Substitutions in a minibinder against a GNAT family N-acetyltransferase

The target is a GNAT family N-acetyltransferase from Alphaproteobacteria, possibly a single domain of the protein, with this sequence: MALAIRIVRETPDQPDVRAELKVFDDWYHATYPAESIHTLALTELMAPNVTFFAARDRDGQLLGFGALVECGDYAEIKRMYVSQAARGMKVSRRILERLEAHAISRGFKVIRLETGPLQPEALGLYRTHGYQSIPHYGDYDPNDPNSLCFEKRLGDQ

The starting design is a 72-residue minibinder: NEYDIEELREYRALIKGLAESESPRLRAFIALLDEDEPEEARAVLEEIKREEPELYEKIMSAVAEASDDDDV

A model of the two together, with the target as the first chain:
């Protein structure tokens, strides 16, 4: 294999991850009003019900990340991110599949996420991977036009 | 005793070929074998056994058949 991208369970408390979390946060705060932003802080990403995955190339360079939050009856995707340098490498698809595999391994039958309308690449990713629009859940505001909620059922019979 | 996850990895291509349906659990299993995550792969296989028992038996039967003829 010429290059292998690996999606590995890691602590988010690392210098390169913290730097990209800042890039993520800066973009969100420039793009959406504060009341529409629902990102997990570093300490929240380290909670026992949260599993953080990093995508890295062969040299250990961080390409992206995502987290799965266990919310009782469903799992939730949070902090889905791919760096500019990793665009076109299908890293987001790989991270999404890894998060889904983890949710399945934990016995979840439902995955949910919330994202904004100004992220067409993310919306395209979710819609092409079987995620469907749902009513707002949890604490997401049904009157917030910047809040779009999605769900995928994992092998419902 | 029932299966060895490393043995199932050797038959990964055979197992992937059984997925005529779009089973999310089977795709997850193959992905975890590809990522060299044997413990999570085992957990997903147990979910397949529980939730999709016909698929589980198809996987196990195909691997057992192939392993008996692996001198070919």

The site centers on a target helix bearing Arg94, Glu97, Arg98, Ala101, His102, Ile104 and Ser105. Around it lie the strand residues Arg6 and Ile7 and the loop residues Gly107, Leu154, Gly155 and Asp156. All structures and outcomes here come from computer prediction, not from experiments.

At the start, the binder's second helix rests Ala28 and Leu32 against the target's Ala101, and its third helix sets Ala43 and Val44 against the target's Ser105. The binder's Glu35, Glu37, Glu40 and Glu51 form salt bridges with basic target residues. Each mutant is made from, and compared with, the best design so far, called the template.

1. Asp71Ser changes a residue in the binder's fourth helix that has no lasting contact with the target. Compared with the template, the mutant shows essentially no change in predicted affinity. Ser71 also stays clear of the target, so the lost negative charge probably has little bearing on the interface. The starting design remains the template.

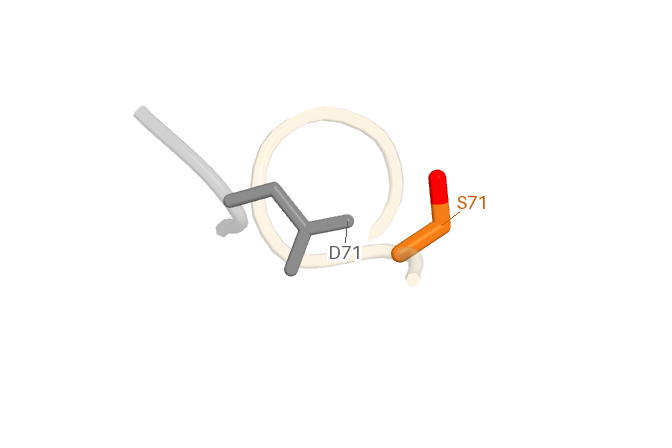
Asp71Ser, with the old binder laid onto the new pose and no target residue near enough to draw; close-ups show the old side chain in gray, the new one in orange and target residues in blue. Each close-up shows one of several predicted models, with close polar atoms joined by dashes; only those that persist from model to model count as bonds in the text.

2. Ala13Val and Glu51Lys are made together. The binder's Ala13, in the first helix, has no regular target partner, while Glu51, in the third, forms a salt bridge with the target's Lys109. The pair is a predicted loser for binding, and the mutant cannot be placed reliably on the target. Swapping an attraction to Lys109 for a like charge may contribute, but the effects of the two substitutions cannot be separated. Neither is kept.

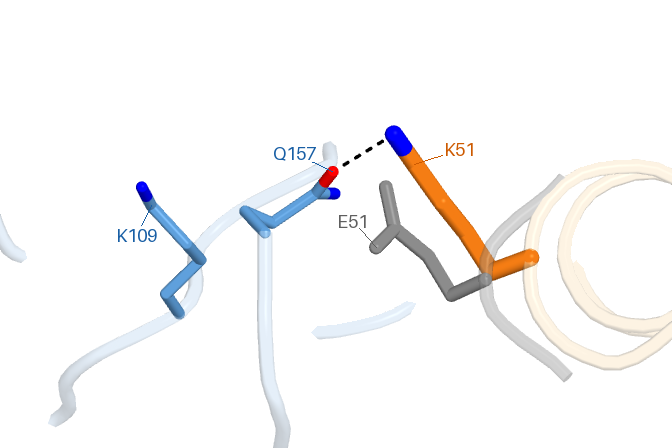
Glu51Lys, shown with the target's Lys109 and Gln157.

3. Ala43Ile enlarges a third-helix residue that lies against the target's Ser105. The substitution is expected to improve binding. Ile43 leans on the same serine, and its larger, branched side chain plausibly covers that surface more fully than a methyl group can. The predicted gain comes even though the binder's Glu40 loses its salt bridge to the target's Arg9. This mutant becomes the template.

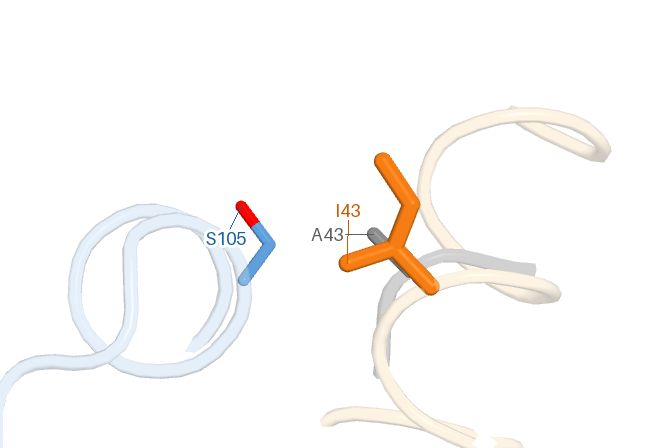
Ala43Ile, shown with the target's Ser105.

4. Glu47Gln and Glu51Lys both alter the third helix. In the template, Glu47 only grazes the target's Ile104 and Gly107, and Glu51 now just brushes Lys109. Carrying both, the binder forms a predicted interaction stronger than the template's. Gln47 hydrogen-bonds to the backbone of the target's Ile104 and Ser105, while Lys51 finds no regular partner. The binder's Arg25 also no longer sits near the like-charged Lys109. The new hydrogen bonding is a plausible cause, though this mutant alone cannot divide the credit. Both substitutions enter the template.

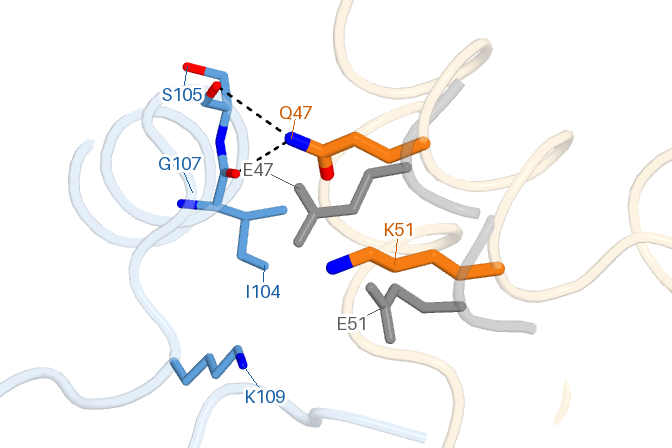
Glu47Gln and Glu51Lys, shown with the target's Ile104, Ser105, Gly107 and Lys109.

5. Gln47Glu restores the original residue at the position that bonds to the backbone of the target's Ile104 and Ser105, leaving Lys51 in place. With this substitution, the modelled complex is much less stable. Glu47 holds no lasting contact with the target. Backbone carbonyls near the end of a helix are often free to accept hydrogen bonds, which glutamine's amide can donate and a charged carboxylate cannot. This suggests that Gln47 accounts for the previous gain, and it stays in the template.

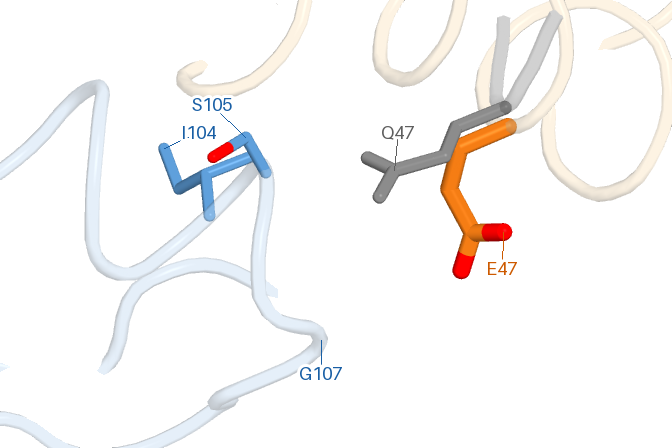
Gln47Glu, shown with the target's Ile104, Ser105 and Gly107.

6. Leu32Phe puts an aromatic ring in the second helix, where leucine nestles against the target's Ala101. In the prediction, the binder appears to hold the target far less tightly. No dependable binding arrangement emerges, so there are no new contacts to inspect. A likely explanation is that the rigid ring does not fit the space leucine occupies against the target helix. Leu32 is retained.

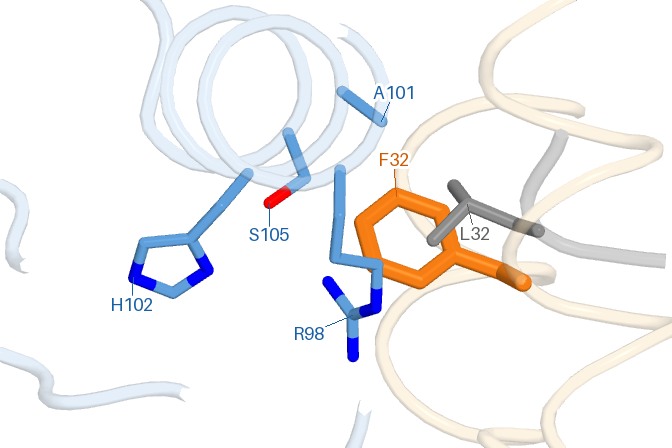
Leu32Phe, shown with the target's Arg98, Ala101, His102 and Ser105.

7. Glu37Gln removes the charge from a binder loop residue that forms a salt bridge with the target's Arg98. Relative to the template, the mutant shows a loss of predicted affinity. Gln37 makes only glancing contact with the arginine, and a new contact between the binder's Glu35 and Arg98 does not make up the difference. Since glutamine and glutamate are similar in size, the charge is probably what matters. The template keeps Glu37.

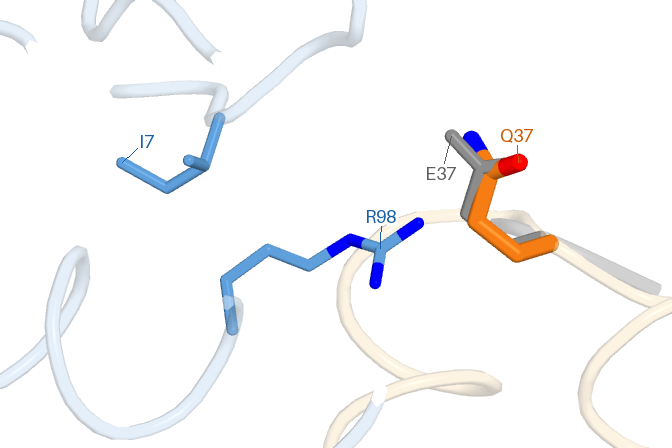
Glu37Gln, shown with the target's Ile7 and Arg98.

8. Leu32Trp returns to the leucine resting on the target's Ala101, this time with a double ring. I'd call it a heavy loser for predicted binding. As with phenylalanine, the mutant has no trustworthy placement on the target. The two results together suggest that hydrophobicity is not enough here, and that the side chain must also have a suitable size and shape. Leu32 stays.

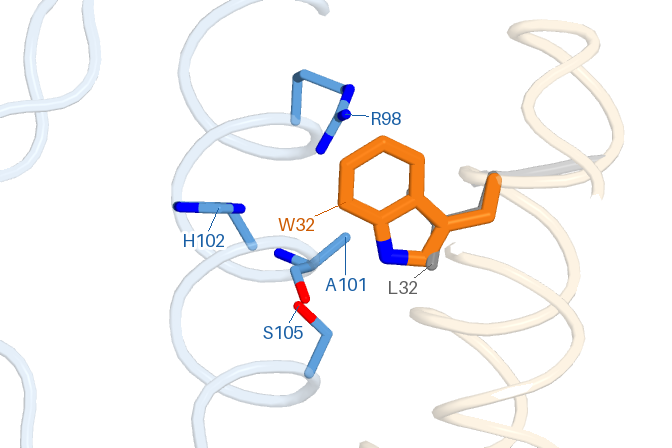
Leu32Trp, laid onto the template's pose and shown with the target's Arg98, Ala101, His102 and Ser105.

9. Ala28Arg replaces a small second-helix residue that sits against the target's Ala101 and Ile104. It is expected to weaken binding severely. The position of the binder on the target becomes uncertain. Alanine lets helices approach closely, so a long, charged side chain probably has neither room nor suitable surroundings on this nonpolar patch. Ala28 is kept.

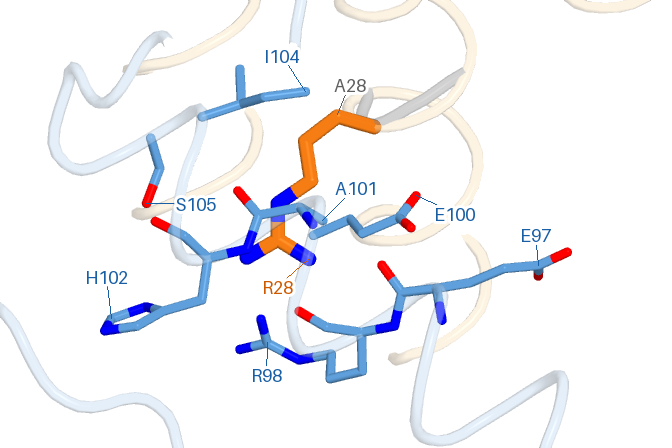
Ala28Arg, laid onto the template's pose and shown with the target's Glu97, Arg98, Glu100, Ala101, His102, Ile104 and Ser105.

10. Ala31Val adds two methyl groups to a second-helix residue that has no consistent contact with the target. The binder's computed interaction with the target is stronger than the template's. Val31 reaches the target's Glu97, Arg98 and Ala101. It seems to fill a gap that alanine leaves open, and even charged residues such as these glutamate and arginine neighbors have nonpolar stems for it to rest on. The mutant becomes the template.

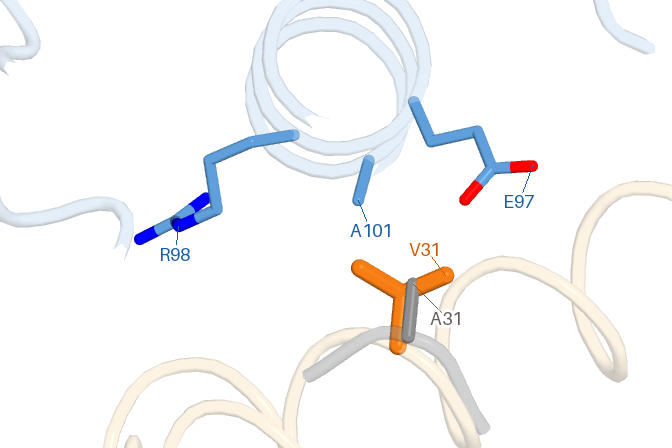
Ala31Val, shown with the target's Glu97, Arg98 and Ala101.

11. Ala13Leu and Ser67Met introduce larger nonpolar side chains in the first and fourth helices, where neither original residue engages the target. With both, the complex is predicted to be about as stable as before. Leu13 and Met67 make no lasting target contact either, so the added bulk apparently has nothing on the target to cover. Neither is carried forward.

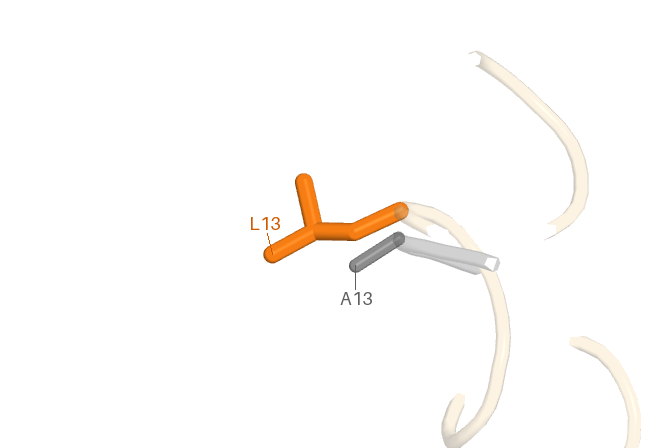
Ala13Leu, with no target residue near enough to draw.

12. Tyr3Phe removes a hydroxyl group from a loop residue near the binder's N-terminus that has no regular target partner. The modelled binder appears to hold the target about as tightly as the template does. Phe3 remains off the interface. The target's Arg98 gains a contact with the binder's Glu35 and loses one with Val31, a shift that the contacts at position 3 do not explain. The template is unchanged.

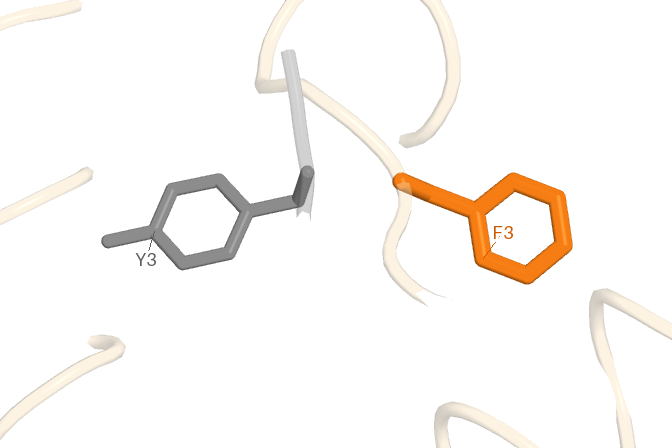
Tyr3Phe, with no target residue close enough to show.

13. Tyr3Phe is now paired with Asp4Thr, at an adjacent loop position that likewise does not engage the target. Against the template, the mutant shows no appreciable change in computed affinity. Neither new residue settles on the target, which may be why they matter so little. Elsewhere, the binder's Val44 loses contact with the target's Ile104 at no evident cost. Both substitutions are set aside.

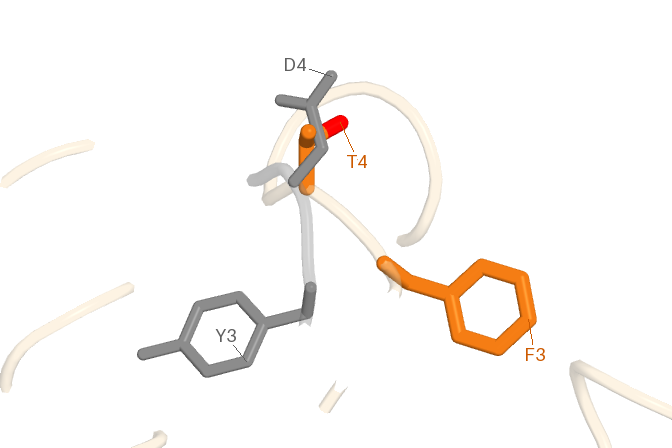
Tyr3Phe in the mutant that also carries Asp4Thr, with no target residue near enough to draw.

14. Asp69Ser neutralizes a fourth-helix residue with no persistent target contact. I'd call it neutral for predicted binding. Ser69 finds no partner on the target either. As with Asp71Ser, removing a single charge from the binder's acidic C-terminal end seems to have little effect at the site. The template keeps Asp69.

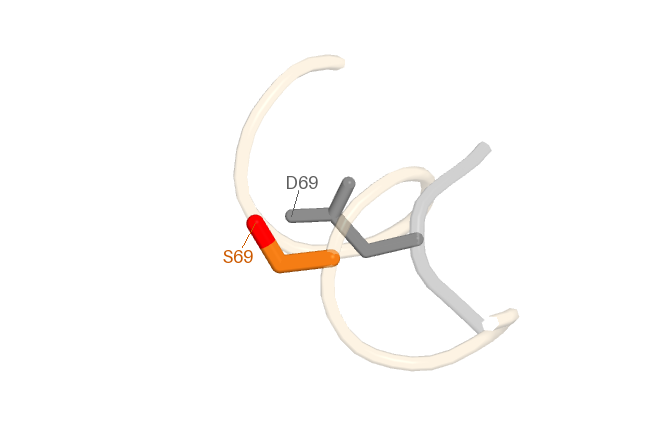
Asp69Ser, with no target residue close enough to show.

15. Arg25Ala shortens a second-helix side chain that lightly touches the target's Ile104 and Asp156. It is expected to leave binding much as it is. Ala25 still grazes Ile104, while the binder's Val31 loses its contact with the target's Arg98. An arginine near an aspartate might look important, but this fleeting contact apparently contributes little. The substitution is not adopted.

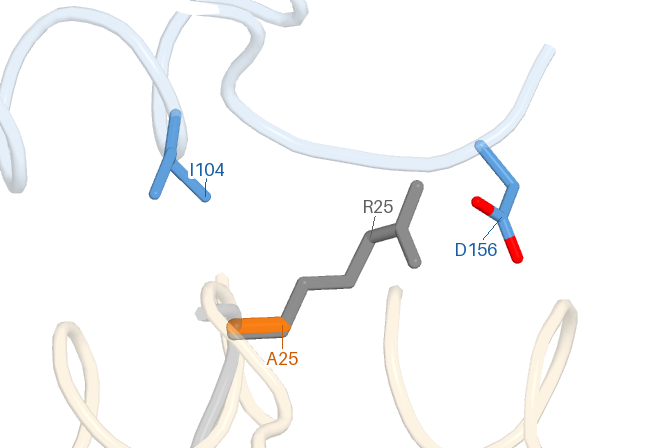
Arg25Ala, shown with the target's Ile104 and Asp156.

16. Pro24Ser changes a residue at the start of the second helix that lies against the target's Leu154. The mutant's predicted interaction roughly matches the template's. Ser24 makes only light contact with the target's Ile104, Leu154 and Gly155, so the snugger fit of the proline ring seems dispensable at this edge of the site. The template retains Pro24.

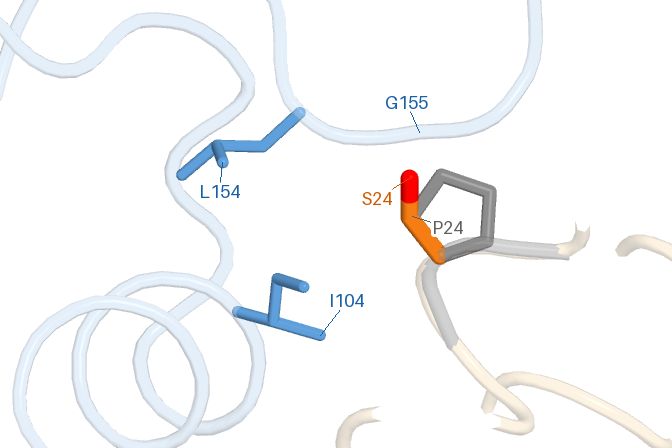
Pro24Ser, shown with the target's Ile104, Leu154 and Gly155.

The best design overall is mutant 10, which carries Ala31Val, Ala43Ile, Glu47Gln and Glu51Lys. It is predicted to bind far better than the starting design, and its interface is modelled with confidence.

Its sequence is: NEYDIEELREYRALIKGLAESESPRLRAFIVLLDEDEPEEARIVLEQIKRKEPELYEKIMSAVAEASDDDDV

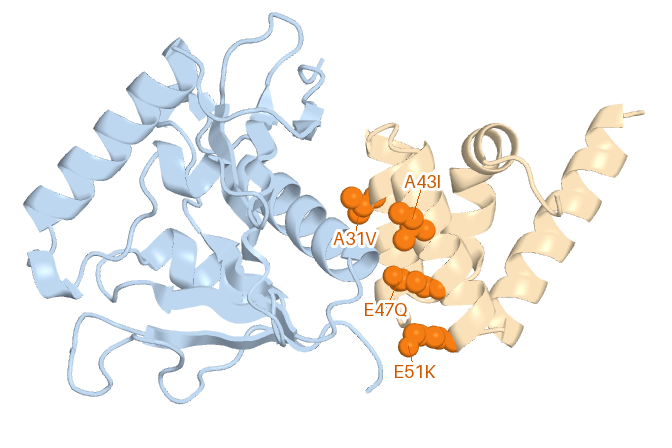
The final complex, with the target in pale blue, the binder in pale orange and the side chains that differ from the start as orange spheres.

For this target, the predictions favor closely fitted nonpolar side chains around its Ala101, Ile104 and Ser105. On the binder's second helix, that means a small alanine at position 28, valine at 31 and leucine at 32. On the third, isoleucine is preferred to alanine at 43, beside Val44. Extra bulk appears useful only where there is room for it: arginine at 28 and aromatic rings at 32 are substitutions to avoid.

Around this core, the predictions favor polar groups matched to their partners. Binder position 47 calls for glutamine, which can donate hydrogen bonds to the target backbone at Ile104 and Ser105. Position 37 calls for the reverse choice, a charged glutamate facing the target's Arg98. The binder's Glu35 pairs with the target's Arg94 and contacts Ile7, while Glu40 pairs with Arg98 and hydrogen-bonds to His102 and Ser105, although these two glutamates and Val44 are never tested by substitution. Lys51 has no demonstrated benefit of its own, and the changes tried at positions 24 and 25 and near the binder's termini make little predicted difference. The modelled interface depends most on a snug fit against the target helix, a negative charge at Arg98 and a neutral hydrogen-bond donor at the helix's end.